Biochemist: The target is a toxin from Pseudomonadota, possibly just one domain of it: MKRLLFSPAAQRDVEGIWEYSADQWGVDQADHYVDMIGDACTSLATRLRQGVIVDAREGYRKLLVASHAIYYRDEDEAIAIIRVLHGRQDRARNLP

The starting design is an 82-residue minibinder: MSPEAQKVQEKLLAIVLDEISRHPGKESFKASYPLSPSLAKDSLAVFFIAFGIKRNIRRYGMKIAEAKVEGGKLILTVAKRQ

The two are predicted to dock like this:
């Protein structure tokens, strides 16, 4: 299992997802959704799942989870979670 | 979360809720709980531990002003929401 690095930007993304989901569907559904995102991040480090290469952004991969995509880098010693973005956003332009 | 991370979250939340209950007028306080070396390096687990506590204490008018790992402990600064 590689180390997981969970960037500050990804942390803010997940907090925003929770807030929106709680407003729309309530706290229980928001908790479940965010926990599913966290589990998907762990699955990248344990190699149970692997994202696809992001075109035009060298070194990035993405894993689709429900309505969001986890954007990450698969580095030698770590999986670095960079952003968690909704499916209707321009994902390539939001990557560092 | 791993069972270890879940246990830390439960224990630290209990400490925070006990302090809120015992001192309801307190504007801020610190709470901490030990982390194993491997958990201390797991920024995803640390985030979800703290975030779960943040979500839980919101109903008491409290927030987490700071969360950091120092000296082998997760240290939360809990403060009143403004």
């Amino acid at each position: 299992m590689k180390r997981l690095l969970f960037s500050p930007a990804a942390q803010r993304d997940v907090e925003g997802i929770w807030e929106y989901s709680a407003d729309q569907w309530g706290v229980d559904q928001a908790d479940h959704y965010v926990d599913m995102i966290g589990d998907a991040c762990t699955s990248l480090a344990t190699r149970l799942r692997q994202g696809v290469i992001v075109d035009a952004r060298e070194g990035y991969r993405k894993l689709l989870v429900a309505s969001h995509a986890i954007y990450y880098r698969d580095e030698d010693e770590a999986i670095a979670i960079i952003r968690v973005l909704h499916g209707r956003q321009d994902r390539a332009r939001n990557l560092p | 979360m791993s069972p270890e991370a879940q246990k830390v979250q439960e224990k630290l939340l209990a400490i925070v809720l006990d302090e809120i209950s015992r001192h309801p007028g307190k504007e801020s306080f610190k709470a901490s709980y030990p982390l194993s070396p491997s958990l201390a390096k797991d920024s995803l687990a640390v985030f979800f531990i703290a975030f779960g506590i943040k979500r839980n204490i919101r109903r008491y008018g409290m927030k987490i002003a700071e969360a950091k790992v120092e000296g082998g402990k997760l240290i939360l600064t809990v403060a009143k929401r403004q």

Where does it sit?

Structural biologist: Its third helix lies against a target strand carrying Leu4 and Phe6, and a helical surface where Trp18 and Val34 are flanked by acidic Glu15 and Asp31. All structures and binding effects here are computed, not measured.

Biochemist: Binder Phe47 touches target Phe6, Gln11, Val14 and Glu15. Does p.Phe47Gln make it stick better?

Structural biologist: No, predicted binding is far worse, with no reliable placement. Glutamine probably cannot replace the ring's nonpolar surface.

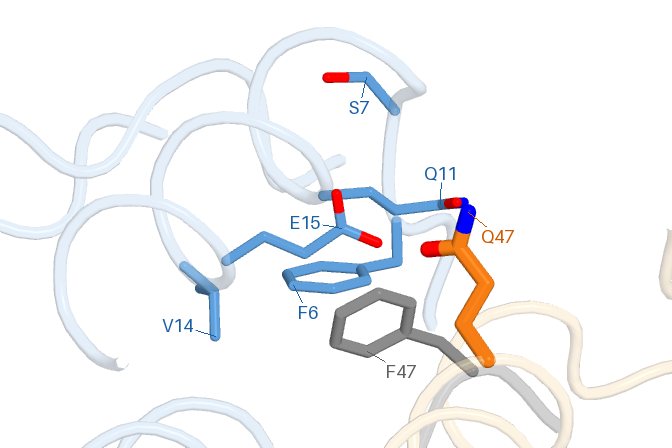
p.Phe47Gln overlaid on the parent pose near target Phe6, Gln11 and Glu15, with the old side chain gray, the new orange and target residues blue. Dashes in these pictures mark polar contacts in a single prediction; some don't hold up in repeat predictions, and the text doesn't count them.

Biochemist: Binder Lys41 grazes target Arg3 and Leu4, while Phe48 rests on target Val34 and Gly38. Does p.Lys41Glu + p.Phe48Leu bind more tightly?

Structural biologist: No, modelled binding is essentially unchanged, so the parent sequence stays. Leu48 only brushes Val34, and binder Leu44 leaves target Cys41, suggesting that this packing is dispensable.

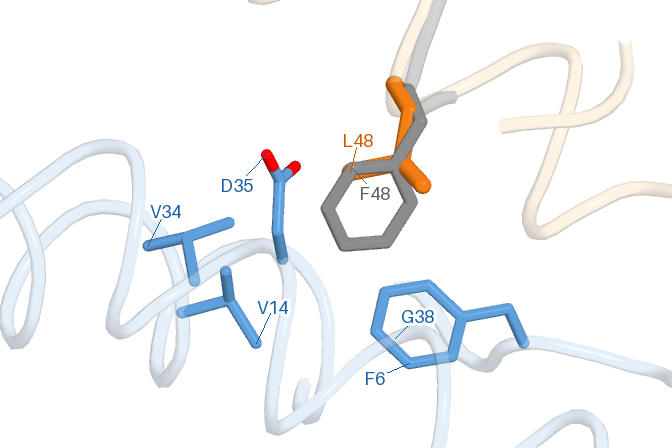
p.Phe48Leu near target Val34 and Gly38.

Biochemist: Binder Arg55 lies against target Trp18 and forms a salt bridge with Asp31. Briefly, p.Phe48Trp + p.Arg55Glu and binding?

Structural biologist: Severely impaired in the prediction, with no dependable pose. Glutamate may repel Asp31, or tryptophan may crowd Val34.

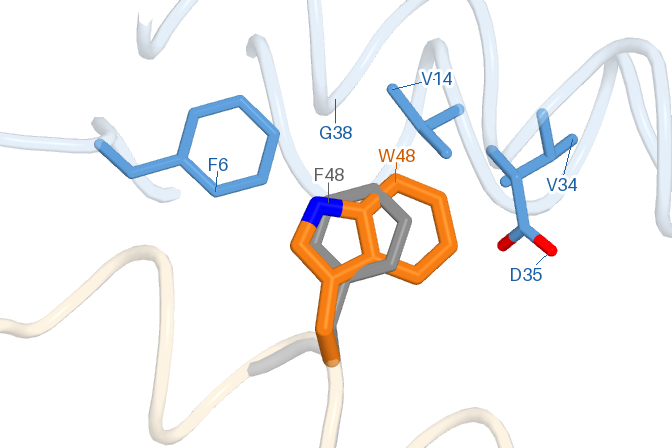
p.Phe48Trp overlaid on the parent pose near target Val34 and Gly38.

Biochemist: Binder Asp42, like Lys41, skims target Leu4. Does p.Lys41Trp + p.Asp42Trp improve on the parent sequence?

Structural biologist: No, computed binding declines sharply and the placement becomes uncertain. Such marginal contacts explain little, though two bulky rings may not fit.

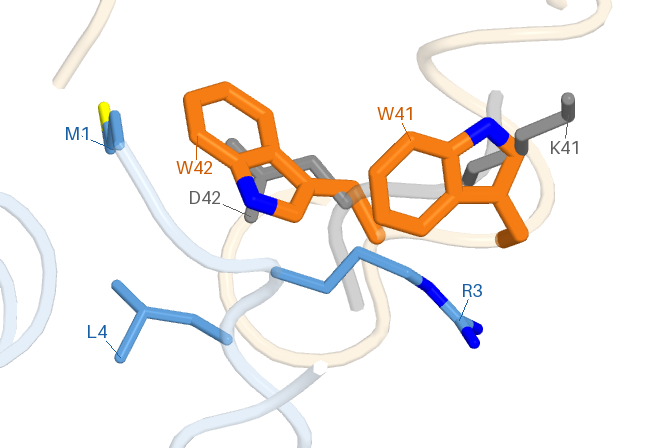
p.Lys41Trp + p.Asp42Trp near target Met1, Arg3 and Leu4.

Biochemist: Binder Arg58, unlike Phe48, has no lasting target contact. Is p.Phe48Leu + p.Arg58Trp tighter or looser?

Structural biologist: Tighter by prediction, and it becomes the parent sequence. Leu48 sits free, while Trp58 covers target Trp18, Glu19, Ala22 and Val27. The binder shifts: its Phe51 gains target Val14 and its Lys54 pairs with Glu19. Meanwhile its Ser43 and Phe47 let go of target Phe6, and its Leu44 of Cys41. Burying the new ring plausibly drives the gain, though no mutant isolates it.

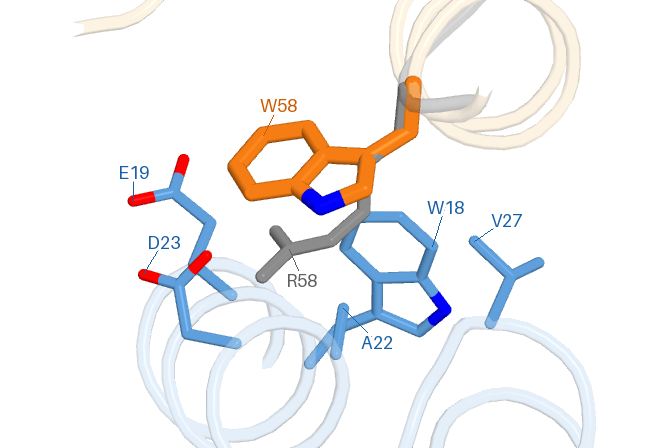
p.Arg58Trp near target Trp18, Glu19, Ala22 and Val27, with the old binder overlaid on the new pose.

Biochemist: Binder Arg55 still meets target Trp18 and Asp31, while Arg81 has no regular partner. Is p.Arg55Ser + p.Arg81Lys stronger, weaker or unchanged?

Structural biologist: Much weaker in the model, with no credible pose. Serine is probably too short and too neutral to replace Arg55.

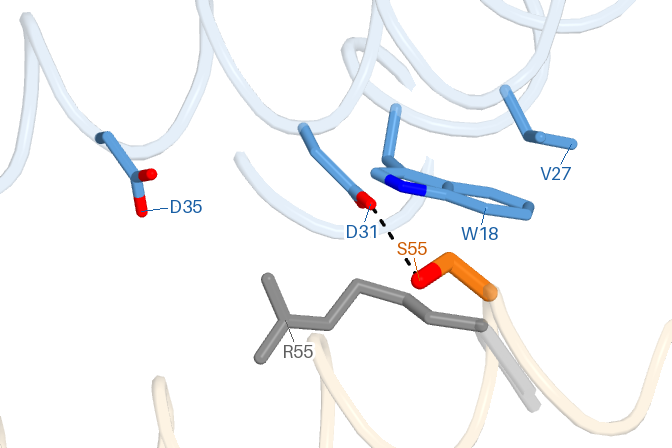
p.Arg55Ser near target Trp18 and Asp31.

Biochemist: Binder Phe47 now rests on target Gln11 and Glu15. Does p.Phe47His help it stick?

Structural biologist: No, predicted binding worsens. His47 keeps both and hydrogen-bonds to Glu15, and binder Trp58 and Arg81 engage target Asp23. However, binder Leu44 loses target Phe6, and Phe51 loses target Val14 and Val34. The polar gains apparently cannot repay the lost packing.

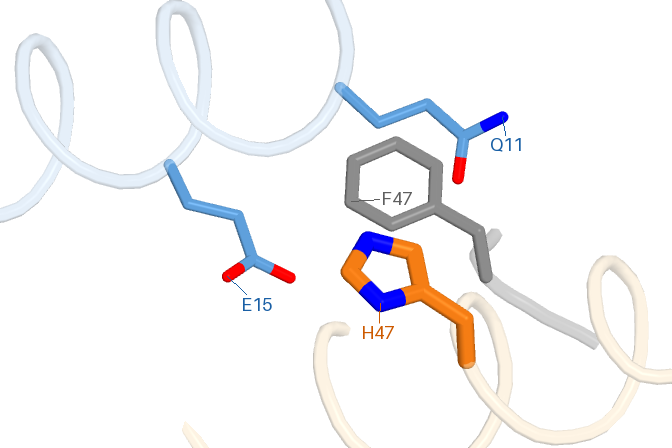
p.Phe47His near target Gln11 and Glu15.

Biochemist: Binder Leu44 leans on target Phe6. Does p.Leu44Asn bind more tightly?

Structural biologist: Yes, it is predicted to, and this mutation is carried forward. Asn44 contacts target Leu5 and hydrogen-bonds to the Phe6 backbone. An amide likely suits the strand's exposed backbone, to which leucine's side chain cannot bond.

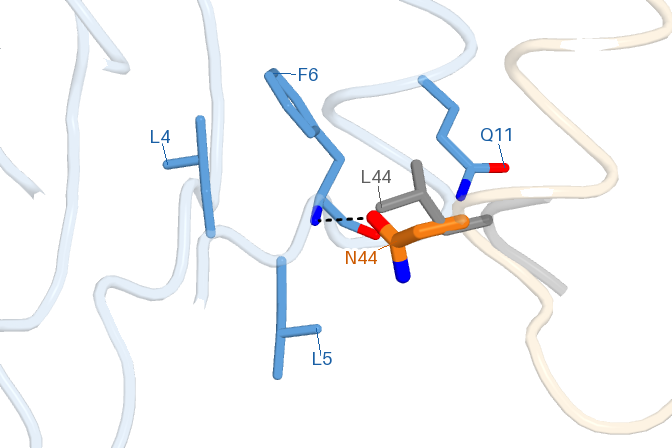
p.Leu44Asn near target Leu5 and Phe6.

Biochemist: Binder Ser36 sits in a loop without consistent target contact. What does p.Ser36Pro do to binding?

Structural biologist: It has no appreciable computed effect and is not kept. Proline finds no partner either.

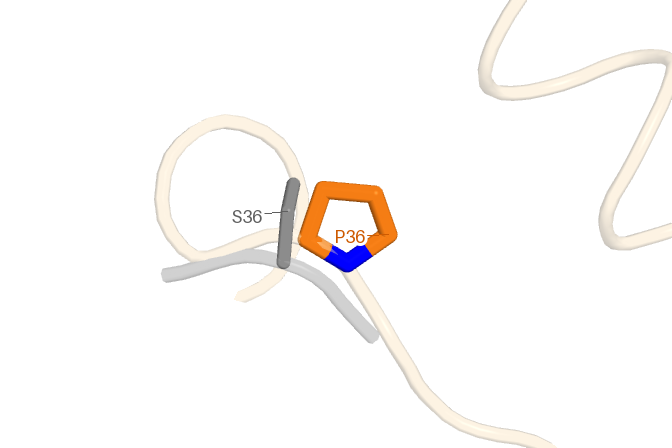
p.Ser36Pro, with no target residue close enough to draw.

Biochemist: Binder Ser36, Leu48 and the strand residue Lys63 all lack stable target contacts. Does p.Ser36Pro + p.Leu48Phe + p.Lys63Glu improve binding?

Structural biologist: Yes, modelled binding improves, making this the parent sequence. The restored Phe48 now meets target Phe6, while Pro36 and Glu63 stay off the interface. Aromatic packing is a plausible cause, but the mutations' contributions are not separated.

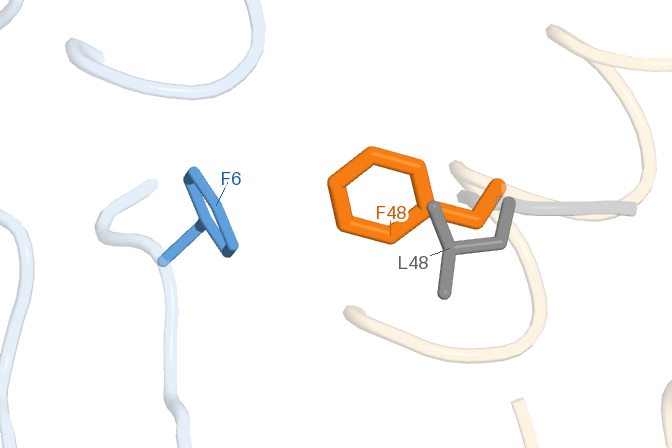
p.Leu48Phe near target Phe6.

Biochemist: Binder Asn44 holds target Leu5 and Phe6, Phe47 touches target Gln11 and Glu15, and Arg55 now reaches target Asp35 besides Trp18 and Asp31. Is p.Asn44Trp + p.Phe47Leu + p.Arg55Lys tighter or looser?

Structural biologist: Far looser by prediction, with no trustworthy pose. Disturbing the backbone bond, ring packing and salt bridges together is probably too much.

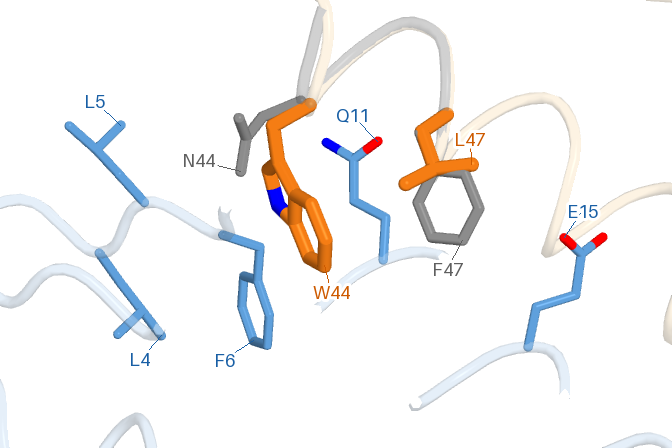
p.Asn44Trp + p.Phe47Leu overlaid on the parent pose near target Leu5, Phe6, Gln11 and Glu15.

Biochemist: At those same positions, how would you class p.Asn44Trp + p.Phe47Asn + p.Arg55Asn?

Structural biologist: As a much weaker predicted binder, again without a clear placement. Asparagine supplies neither ring nor charge, though any of the three mutations could be responsible.

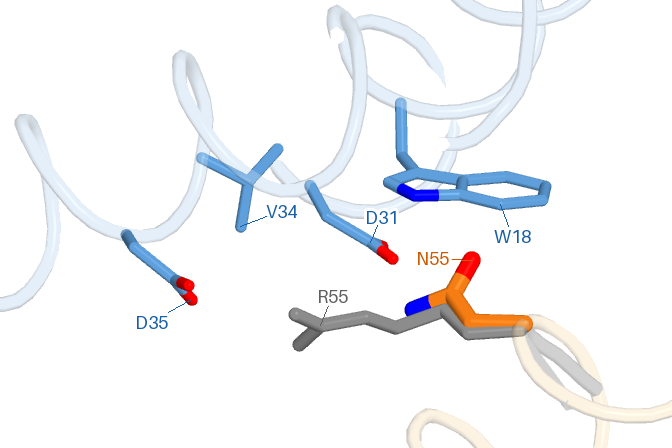
p.Arg55Asn overlaid on the parent pose near target Trp18, Asp31 and Asp35.

Biochemist: Binder Trp58 covers target Trp18, Glu19, Ala22 and Val27, while the binder's helical Lys7 and strand Glu70 make no sustained contact. Does p.Lys7Arg + p.Trp58Phe + p.Glu70Lys stick better?

Structural biologist: No, computed binding is worse. Phe58 loses Glu19 but keeps the rest, and Arg7 and Lys70 remain unengaged. The smaller ring may matter, as may the altered charge.

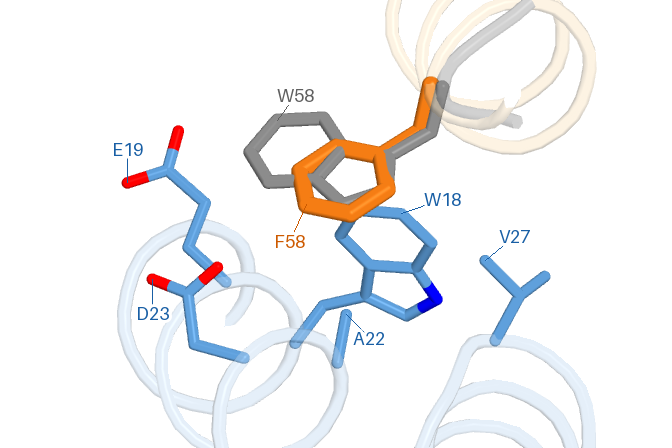
p.Trp58Phe near target Trp18, Glu19, Ala22 and Val27.

Biochemist: Binder Arg55 and Trp58 both touch target Trp18. Does p.Arg55Tyr + p.Trp58Met bind more tightly?

Structural biologist: No, expected binding is far weaker, and no convincing pose emerges. Removing both the charge and the broad ring probably undermines this end of the helix.

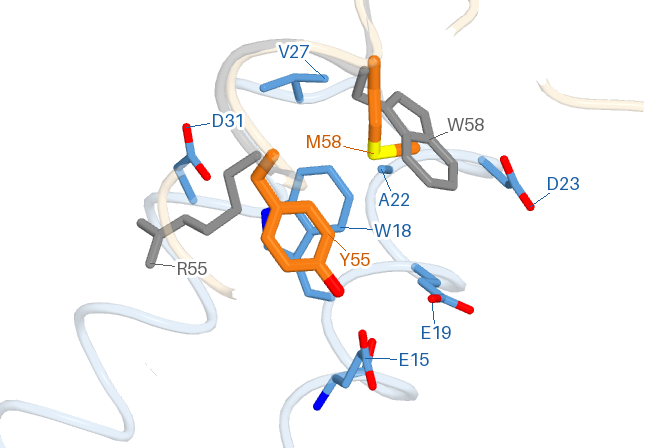
p.Arg55Tyr + p.Trp58Met overlaid on the parent pose near target Trp18, Val27 and Asp31.

Biochemist: Return to binder Asn44 on the target strand, Phe47 on target Gln11 and Glu15, and Arg55 at the aspartates. Is p.Asn44Ser + p.Phe47Tyr + p.Arg55Lys an improvement?

Structural biologist: No, predicted binding declines steeply. Ser44 leaves the strand and merely grazes Gln11. Tyr47 touches Gln11 and hydrogen-bonds to its backbone, but loses Glu15. Lys55 keeps target Trp18 and Asp31 but not Asp35. These losses seemingly outweigh a new salt bridge from binder Arg81 to target Asp23.

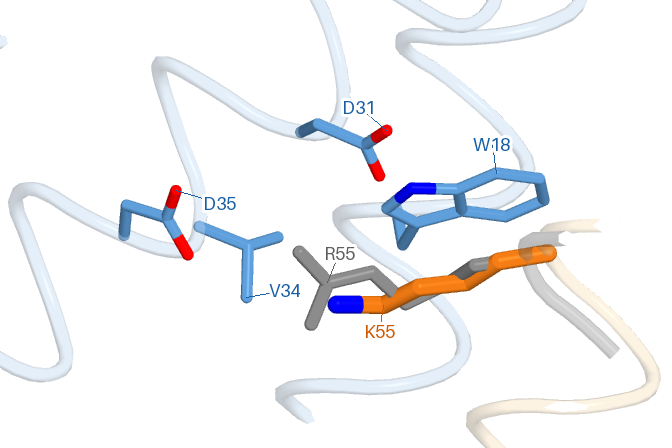
p.Arg55Lys near target Trp18, Asp31 and Asp35.

Biochemist: Binder Ala50, on the interface helix, has no persistent partner, whereas Trp58 covers the patch around target Trp18. Is p.Ala50Val + p.Trp58Tyr tighter or looser?

Structural biologist: Neither. Modelled affinity roughly matches the parent sequence, which stays. Val50 adds no contact, and Tyr58 keeps target Trp18, Ala22 and Val27. It loses Glu19 just as phenylalanine does, so that loss alone seems not to explain the phenylalanine mutant's decline.

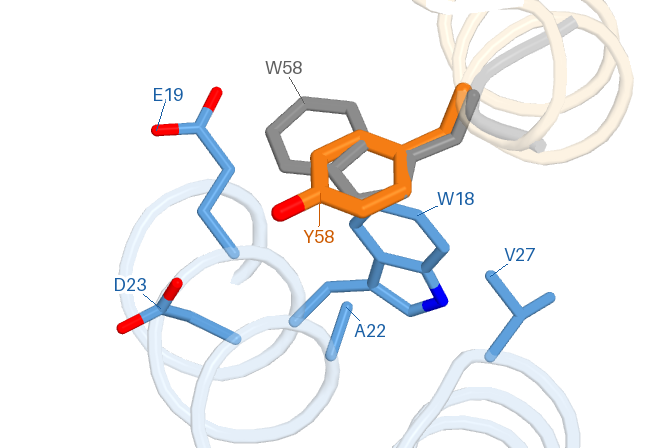
p.Trp58Tyr near target Trp18, Glu19, Ala22 and Val27.

Biochemist: With binder Phe47 against target Gln11 and Glu15, is p.Phe47Gln stronger, weaker or unchanged in this background?

Structural biologist: Much weaker by prediction. Gln47 scarcely reaches either residue, suggesting that the ring provides packing even against polar neighbours.

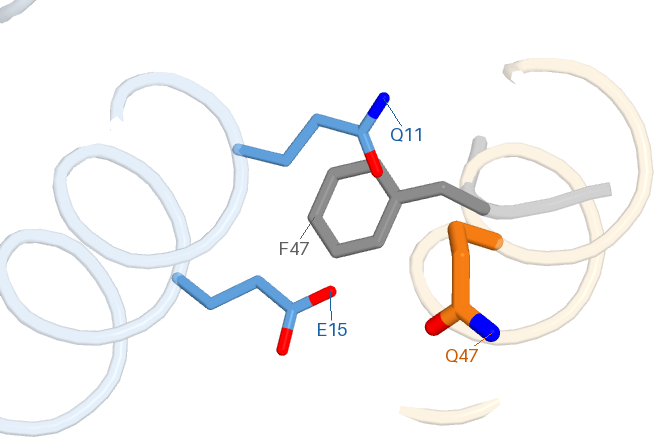
p.Phe47Gln near target Gln11 and Glu15.

Biochemist: Which design comes out best?

Structural biologist: The one carrying p.Ser36Pro + p.Leu44Asn + p.Arg58Trp + p.Lys63Glu, with a confidently modelled interface and far better predicted binding than the start: MSPEAQKVQEKLLAIVLDEISRHPGKESFKASYPLPPSLAKDSNAVFFIAFGIKRNIWRYGMEIAEAKVEGGKLILTVAKRQ

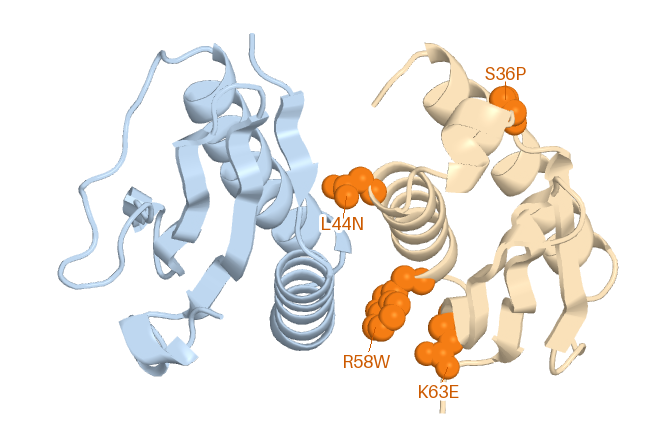
The final complex, with the target pale blue, the binder pale orange and side chains that differ from the start as orange spheres.

Biochemist: What does this target want from a binder?

Structural biologist: The predictions favor one helix that combines polar anchors with aromatic packing. Binder Asn44 bonds to the target strand's backbone. Phe47 lies on target Gln11 and Glu15, Phe48 on target Phe6, and Phe51 on target Val14, Glu15, Trp18 and Val34. Binder position 58 suits tryptophan, or perhaps tyrosine, over target Trp18, Ala22 and Val27. Positive side chains meet the acids: binder Lys54 pairs with target Glu15 and Glu19, and Arg55 with target Asp31 and Asp35. The case for Phe51 and Lys54 rests on contacts alone.

The predictions argue against polar replacements for binder Phe47 and paired tryptophans at 41 and 42. They also favor keeping Arg55, since every mutant replacing it fares far worse, although each carries other mutations too.